Fitting a helical minibinder to a bacterial KaiC-like domain

The chemical problem at this site is covering grease and satisfying polar groups at the same time. The target, a bacterial KaiC-like domain-containing protein, presents leucine, valine and aromatic side chains beside loops whose backbone groups need water or another hydrogen-bond partner. The binder has 63 residues and meets this surface with two helices.

Target sequence: MNNINEKLAQMSGGEVIAIDVPADGIMRANVEIIKNLHAQGYVGVYIALSKNYQELAQIFDYAGIDKTKLYIVDGISNVYGSALSKLPNVKYVDSPSAIKTIDGAVKDFLDTIQGDKKFVLLDSATVLLLYNSFEQVVSLCGMLSERAKKDRSVCIIMSLFLGVPNKKMSEGLVAVVDEFVSFS

Starting binder: MKLTKKERKERTRRGVRSEREELNAPEKRVDKYHKKGTVDDEEYNNFKRRKKALDKSLDEAAK

Predicted structure:
């Protein structure tokens, strides 16, 4: 299954897509997505809810990702009391439960990016359910989706695992995403 | 590449196992910080309730 590569090649701005991938494939999928979009000239905002910035930086360095083309919203370092690197491309929010603050940090970074090719990568909607009600998760996803609808320079990519029979989550996300794409 | 029904089931079960492993790290962290007193009882109980619900969904997917 290589639907994501075909979808990424067809992106022209304003898309809101959900990527269904098992947890052990999410990081590889995200790296592949970032590299593909960077090669097309996009600059991204990465919402980090599974791994904090320190963990991600190591993965990105190993994978050869240009970190100057990424802005990180770190939602978990503060919860664990981790040492926070003071970097202009990283914002630390208080917790993964602070969905309005997460969205605000995304907006601030999107406003910083020059040009008309921007993406937001949410890693991941499933992990948000550990910290938020279902309604709050859909609300954050809806706020991000509205940004792409109002500003066609922005694409939204959401990673999650839909292999579980979570009908409520699927139905909630159908209203906010344009397409569900399987990653193999 | 077209997978058989048996092969699709095996991929799903691997994905469920992978998802459980990813949820363990956040759970270990909340346990640690609740013990230290920096995560209060309400936040801890909410997390545990949500984790249990996700585990139930994973159990159903793996059958």
């Amino acid at each position: 299954m290589n639907n994501i590569n075909e979808k990424l090649a067809q992106m022209s701005g304003g898309e809101v897509i959900a990527i269904d991938v098992p947890a052990d494939g999410i990081m590889r999928a995200n790296v592949e997505i970032i590299k593909n979009l960077h090669a097309q000239g996009y600059v991204g905002v990465y919402i980090a809810l599974s791994k904090n910035y320190q963990e991600l930086a190591q993965i990105f360095d190993y994978a050869g990702i240009d970190k100057t083309k990424l802005y990180i919203v770190d939602g978990i370092s503060n919860v664990y009391g981790s040492a926070l690197s003071k970097l202009p491309n990283v914002k630390y929010v208080d917790s993964p439960s602070a969905i309005k603050t997460i969205d605000g940090a995304v907006k601030d970074f999107l406003d910083t990016i020059q040009g008309d090719k921007k993406f937001v990568l949410l890693d991941s909607a499933t992990v948000l359910l550990l910290y938020n009600s279902f309604e709050q998760v859909v609300s954050l996803c809806g706020m991000l989706s509205e940004r792409a609808k109002k500003d066609r320079s922005v694409c939204i990519i959401m990673s999650l695992f839909l292999g579980v029979p979570n009908k409520k989550m699927s139905e909630g996300l159908v209203a906010v995403v344009d397409e569900f794409v399987s990653f193999s | 590449m077209k997978l058989t029904k048996k092969e699709r089931k095996e991929r799903t079960r691997r994905g469920v196992r992978s998802e459980r492993e990813e949820l363990n790290a956040p759970e270990k962290r909340v346990d640690k910080y609740h013990k230290k007193g920096t995560v209060d009882d309400e936040e801890y109980n909410n997390f545990k309730r949500r984790k249990k619900a996700l585990d139930k969904s994973l159990d159903e997917a793996a059958k």

All structures and effects on binding here come from computation, not experiment. Each round modifies the running best and is compared with it.

Round 1 combines R29E and L58K, which, per the run, appear to lower predicted affinity. Binder Arg29, on helix 1, had formed a salt bridge with target Glu55 and leaned on Tyr80, while Leu58, on helix 2, covered target Phe161 and Val164. The variant has no reliable pose. Reversing a paired charge and putting lysine against grease are both plausible costs, but they cannot be separated. The starting design stays.

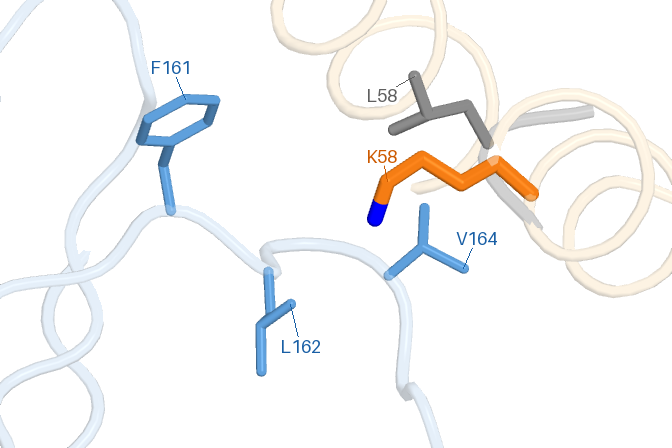
L58K near target Phe161, Leu162 and Val164, with the old side chain gray, the new one orange and target residues blue. Only one of the repeated predictions is pictured each time, with dashes for its possible hydrogen bonds; the discussion ignores those that don't recur across predictions.

Round 2 is P26F, which, per the model, probably leaves affinity about where it was. The helix 1 proline touched only target Leu130, whereas phenylalanine also reaches Ile76, Val127 and Tyr131. Elsewhere some contacts form and others disappear, including the hydrogen bond from binder Tyr33 to the backbone of target Tyr80. The gains and losses may cancel, and the substitution is not kept.

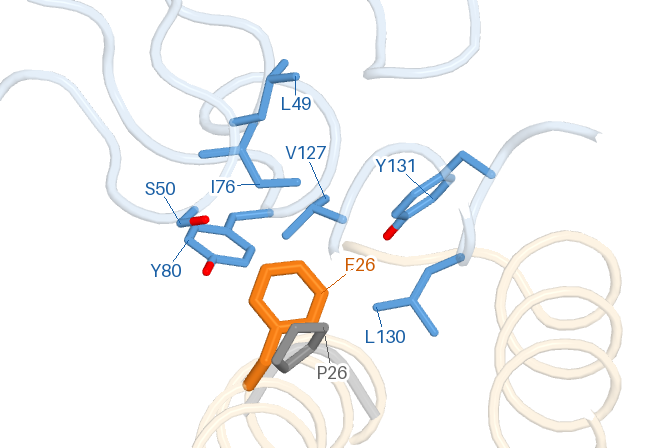
P26F among target Ile76, Val127, Leu130 and Tyr131.

In round 3, the interaction between the target and the R50T variant is predicted to suffer badly. Binder Arg50, on helix 2, lay along target Leu129 through Asn132 and hydrogen-bonded to the Asn132 backbone. With threonine, no dependable pose emerges. Its short, branched side chain may hold its hydroxyl too far from that backbone. Arg50 stays.

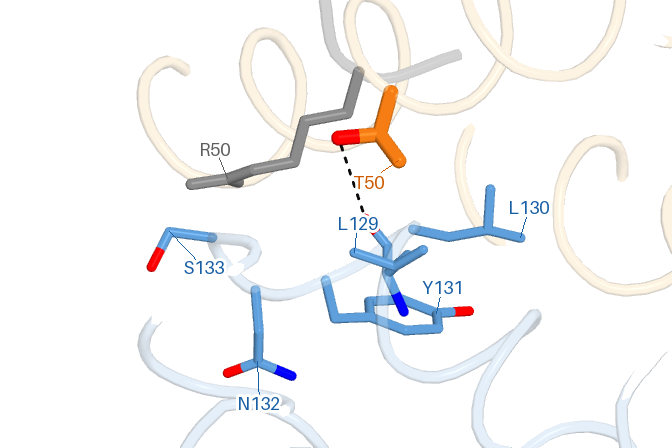
R50T beside target Leu129 through Ser133.

Bearing R50L in round 4, the binder is expected to bind much less strongly. Again the model cannot settle on a pose. Leucine could mimic the greasy stem of arginine, but its side chain cannot hydrogen-bond, which suggests that packing alone is insufficient beside target Asn132. The starting design remains the running best.

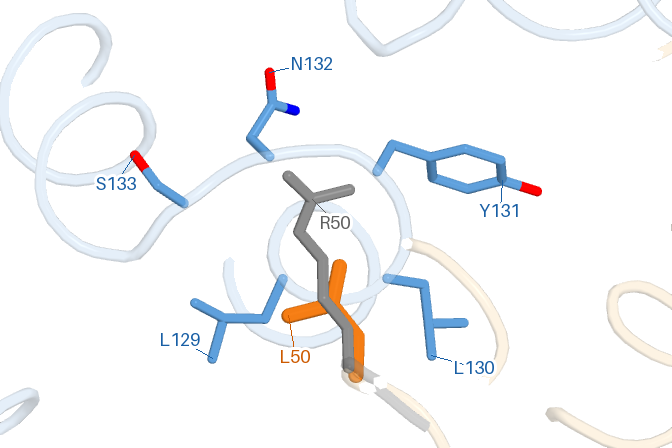
R50L, laid onto the earlier design's pose, beside target Leu129 through Ser133.

Round 5 brings V30Q, which appears to boost binding in the calculation. Valine on helix 1 only grazed target Tyr80, and the longer glutamine brushes Val79 and Tyr131 as well. An amide may suit this partly exposed rim of tyrosines, but these faint contacts hardly explain the gain, especially as binder Val16 and Ser57 lose their packing. The V30Q variant becomes the running best.

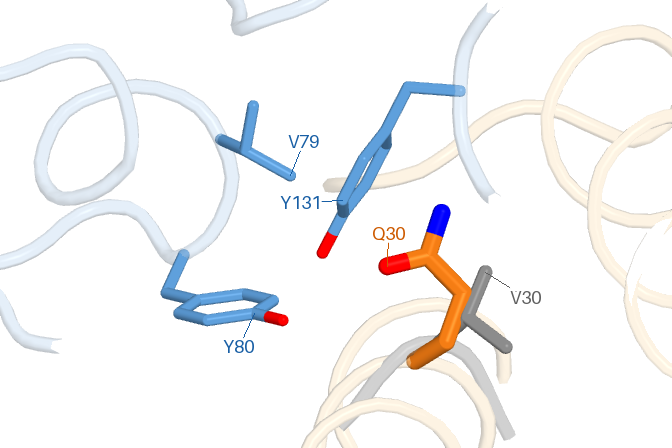
V30Q near target Val79, Tyr80 and Tyr131.

Round 6 is R50E, and per the model it probably lowers affinity sharply. In the running best, binder Arg50 hydrogen-bonds to the backbone of both target Tyr131 and Asn132. The glutamate variant cannot be placed with confidence. A carboxylate has no hydrogen to donate and would likely be repelled by backbone carbonyl oxygens. Arg50 is retained.

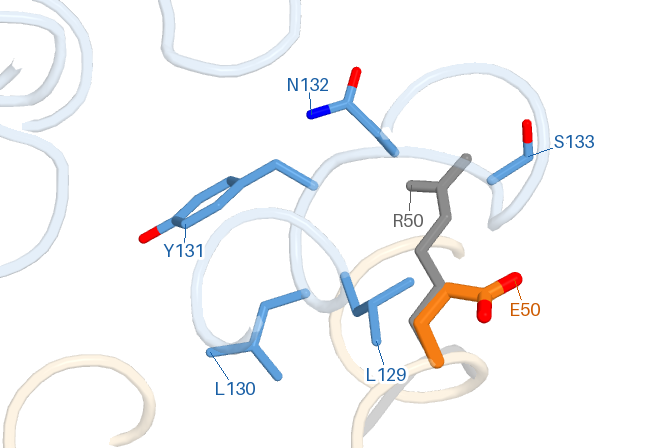
R50E, superimposed on the earlier design's pose, near target Leu130, Tyr131 and Asn132.

In round 7, the modelled interaction with the E22K variant suffers. Binder Glu22, on helix 1, rested on target Ala23, and lysine moves to target Ile26 instead. Binder Glu19 gains a hydrogen bond to Thr126, but Arg50 loses its bond to the Asn132 backbone and its packing on Leu129. The cost may therefore come partly from disturbing the other helix. The substitution is dropped.

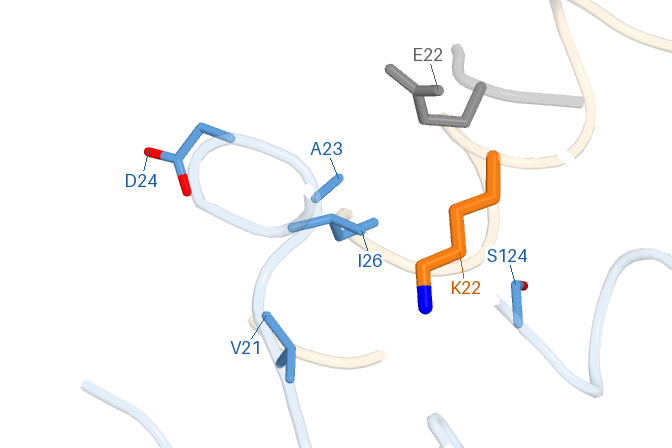
E22K near target Ala23, Asp24 and Ile26.

Bearing L23I and K51E in round 8, the binder is predicted to bind less strongly. Binder Leu23 and Lys51 both pressed on target Leu130, from different helices. Isoleucine keeps that contact, but glutamate scarcely makes it, and binder Leu54 comes off Leu129. Lysine's long hydrocarbon stem may cover a leucine better than glutamate can, though either substitution could be responsible. Neither is kept.

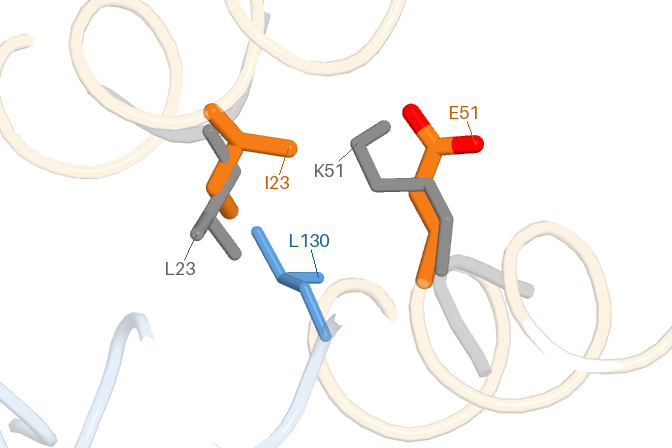
L23I and K51E around target Leu130.

Round 9 is E22W, which appears to compromise binding in the computed complex. Tryptophan keeps glutamate's contact with target Ala23 and adds Ile26 and Ser50, so the contacts do not explain the decline. The large ring may simply fit poorly against this loop. Glu22 stays.

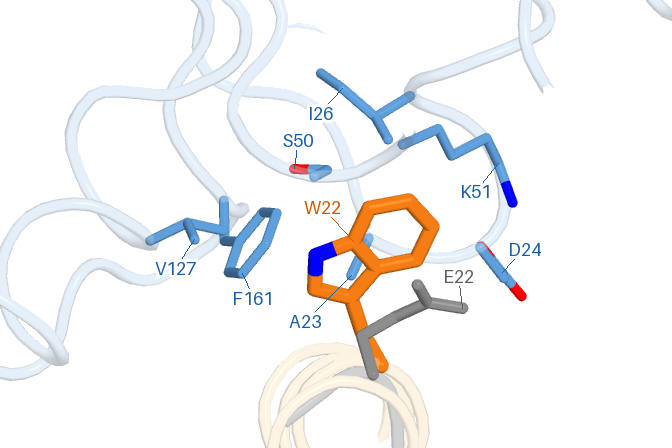
E22W with target Ala23, Ile26 and Ser50.

Round 10 pairs L23F with P26L, and per the model they probably boost affinity greatly. Both helix 1 positions had touched only target Leu130. Now binder Phe23 also spans Thr126 and Val164, and Leu26 adds Val127. Binder Val16 regains target Phe161, while Arg50 gives up Leu129. Broader burial of the hydrophobic patch is a likely reason, and removing a proline may also steady the helix. The credit belongs to the pair, which joins V30Q in the new running best.

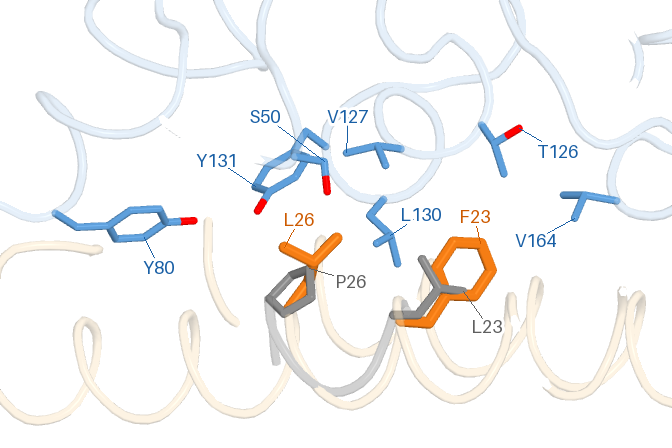
L23F and P26L against target Thr126, Val127, Leu130 and Val164.

In round 11, the interaction with the E22L and A61L variant is predicted to be essentially unaffected. Binder Leu22 still sits on target Ala23 but lacks the hydrogen bond that Glu22 now makes to target Ser50. Near the end of helix 2, Leu61 touches Gly163 just as alanine did. Binder Ser18 and Glu19 each lose a contact. The added grease finds no new partner, which may be why it buys nothing, and the pair is set aside.

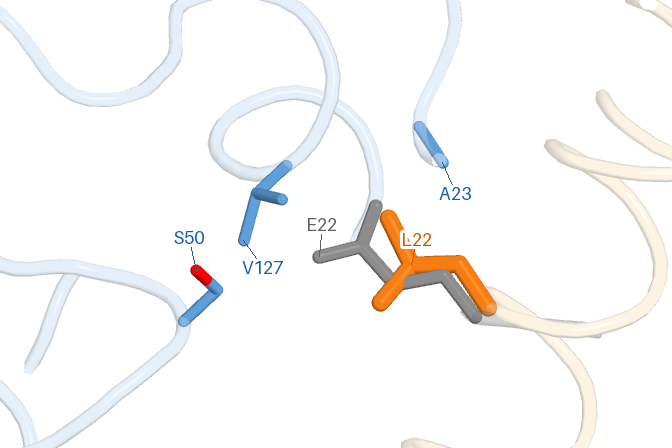
E22L near target Ala23, Ser50 and Val127.

Bearing R50H in round 12, the binder is expected to bind with about the same strength. Histidine preserves the packing on target Leu130, Tyr131 and Asn132, and hydrogen-bonds to the backbone of Leu130 in place of Asn132. Binder Thr38 also gains a bond to the target Val79 backbone. A suitably placed donor may matter more than arginine itself, although the improved helix 1 could also make this position more forgiving. The running best is unchanged.

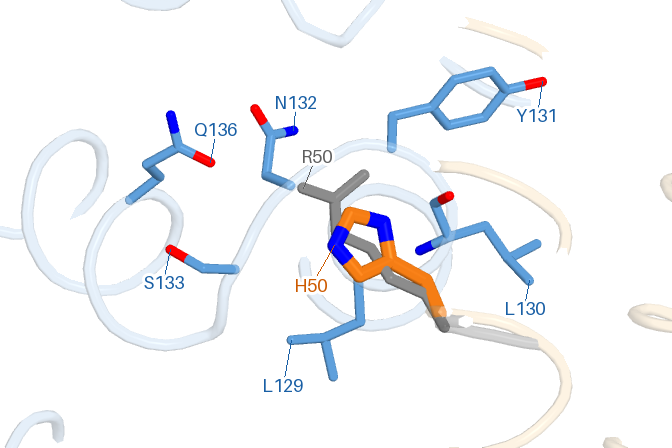
R50H beside target Leu130, Tyr131 and Asn132.

Round 13 combines F23L and L54K, which appear to compromise predicted binding severely. Back to leucine, binder position 23 keeps target Leu130 but loses Thr126 and Val164. On helix 2, Leu54 had covered Leu129 and Leu130, while lysine finds no lasting partner. Contacts with target Phe161 and Gly163 also go, and a new hydrogen bond from binder Gln30 to Tyr131 does not compensate. Both substitutions uncover hydrophobic surface, so either or both could explain the drop. They are discarded.

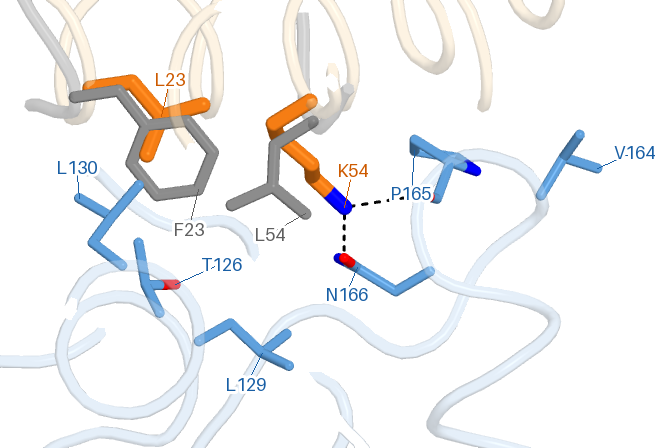
F23L and L54K near target Thr126, Leu129, Leu130 and Val164.

Round 14 is F47I, which, per the model, probably lowers affinity. On helix 2, isoleucine touches the same target residues as phenylalanine, Leu130 and Tyr131. Binder Gln30 gains a hydrogen bond to Tyr131, and Glu19 shifts from Thr126 to Ala23. These contacts give no clear explanation, but a flat ring may cover the leucine and tyrosine more fully than a smaller, branched chain. Phe47 stays.

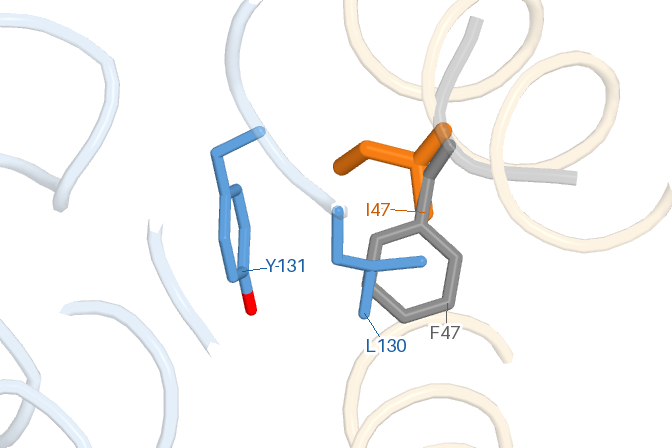
F47I against target Leu130 and Tyr131.

In round 15, the computed interaction with the R11Q and L26W variant suffers heavily. Binder Arg11, on helix 1, only skimmed target Phe183 and Ser184, and glutamine makes no persistent contact. Trp26 keeps leucine's partners, Val127 and Leu130, and extends to target Ser50, Ile76, Tyr80 and Tyr131. Touching more residues need not mean fitting better, and the indole may crowd this space, though losing the arginine could also contribute. Neither substitution is carried forward.

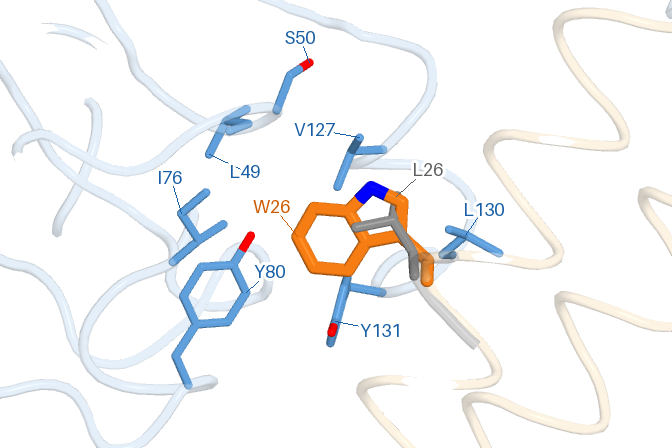
L26W among target Ser50, Ile76, Tyr80, Val127, Leu130 and Tyr131.

Bearing S18A and R50N in round 16, the binder is predicted to bind with roughly unchanged strength. On helix 1, Ala18 still touches target Asp24 but gives up serine's hydrogen bonds to Ala23 and Asp24. Binder Asn50 loses arginine's contacts with Tyr131 and Asn132, yet packs on Leu130 and bonds to its backbone, as histidine did. This again fits a role for a donor at position 50, and hints that the serine's bonds are dispensable, though neither substitution is tested alone. The running best stands.

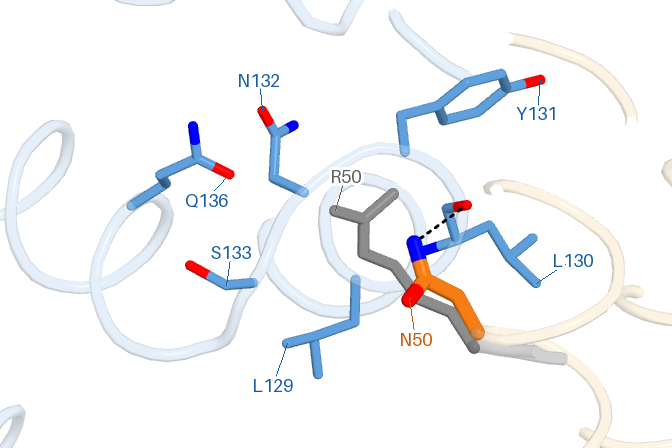
R50N beside target Leu130, Tyr131 and Asn132.

The best design overall is the one from round 10, carrying L23F, P26L and V30Q. It has a confidently modelled interface and is predicted to bind far better than the start.

Final binder: MKLTKKERKERTRRGVRSEREEFNALEKRQDKYHKKGTVDDEEYNNFKRRKKALDKSLDEAAK

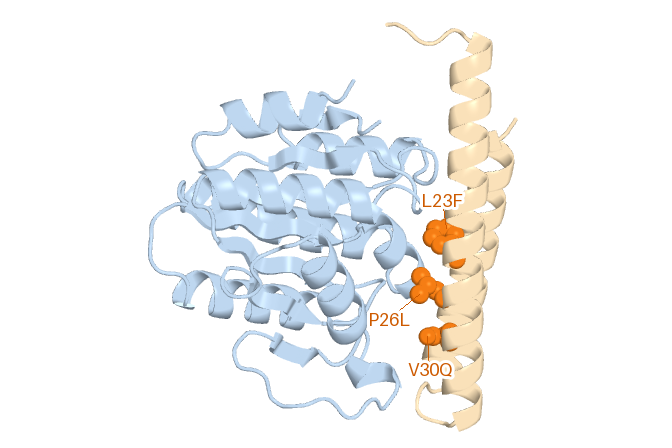
The final complex, with the target pale blue, the binder pale orange and side chains that differ from the start as orange spheres.

For this target, the predictions favor a hydrophobic cover centered on its Leu130 and supplied by both binder helices. That means Phe23 reaching toward target Thr126 and Val164, a medium-sized Leu26 on Val127, an aromatic Phe47 against Tyr131, and Leu54 over Leu129, with the stem of Lys51 alongside. Binder Val16 and Leu58 cover target Phe161, while Arg29 and Tyr33 flank Tyr80. Much of this evidence comes from paired substitutions, so it supports the arrangement more firmly than any one residue.

Around that center, the predictions favor glutamine over valine at binder position 30, and a side chain at position 50 that can donate a hydrogen bond to the target backbone between Leu130 and Asn132. Arginine does this, and histidine or asparagine appears to serve in the improved design. They argue against threonine, leucine or glutamate at 50, lysine or tryptophan at 22, and isoleucine at 47. Less certainly, they discourage tryptophan at 26, lysine at 54 or 58, and glutamate at 29 or 51. Extra bulk is favored only where it fits, since several substitutions touch more of the target without improving predicted binding.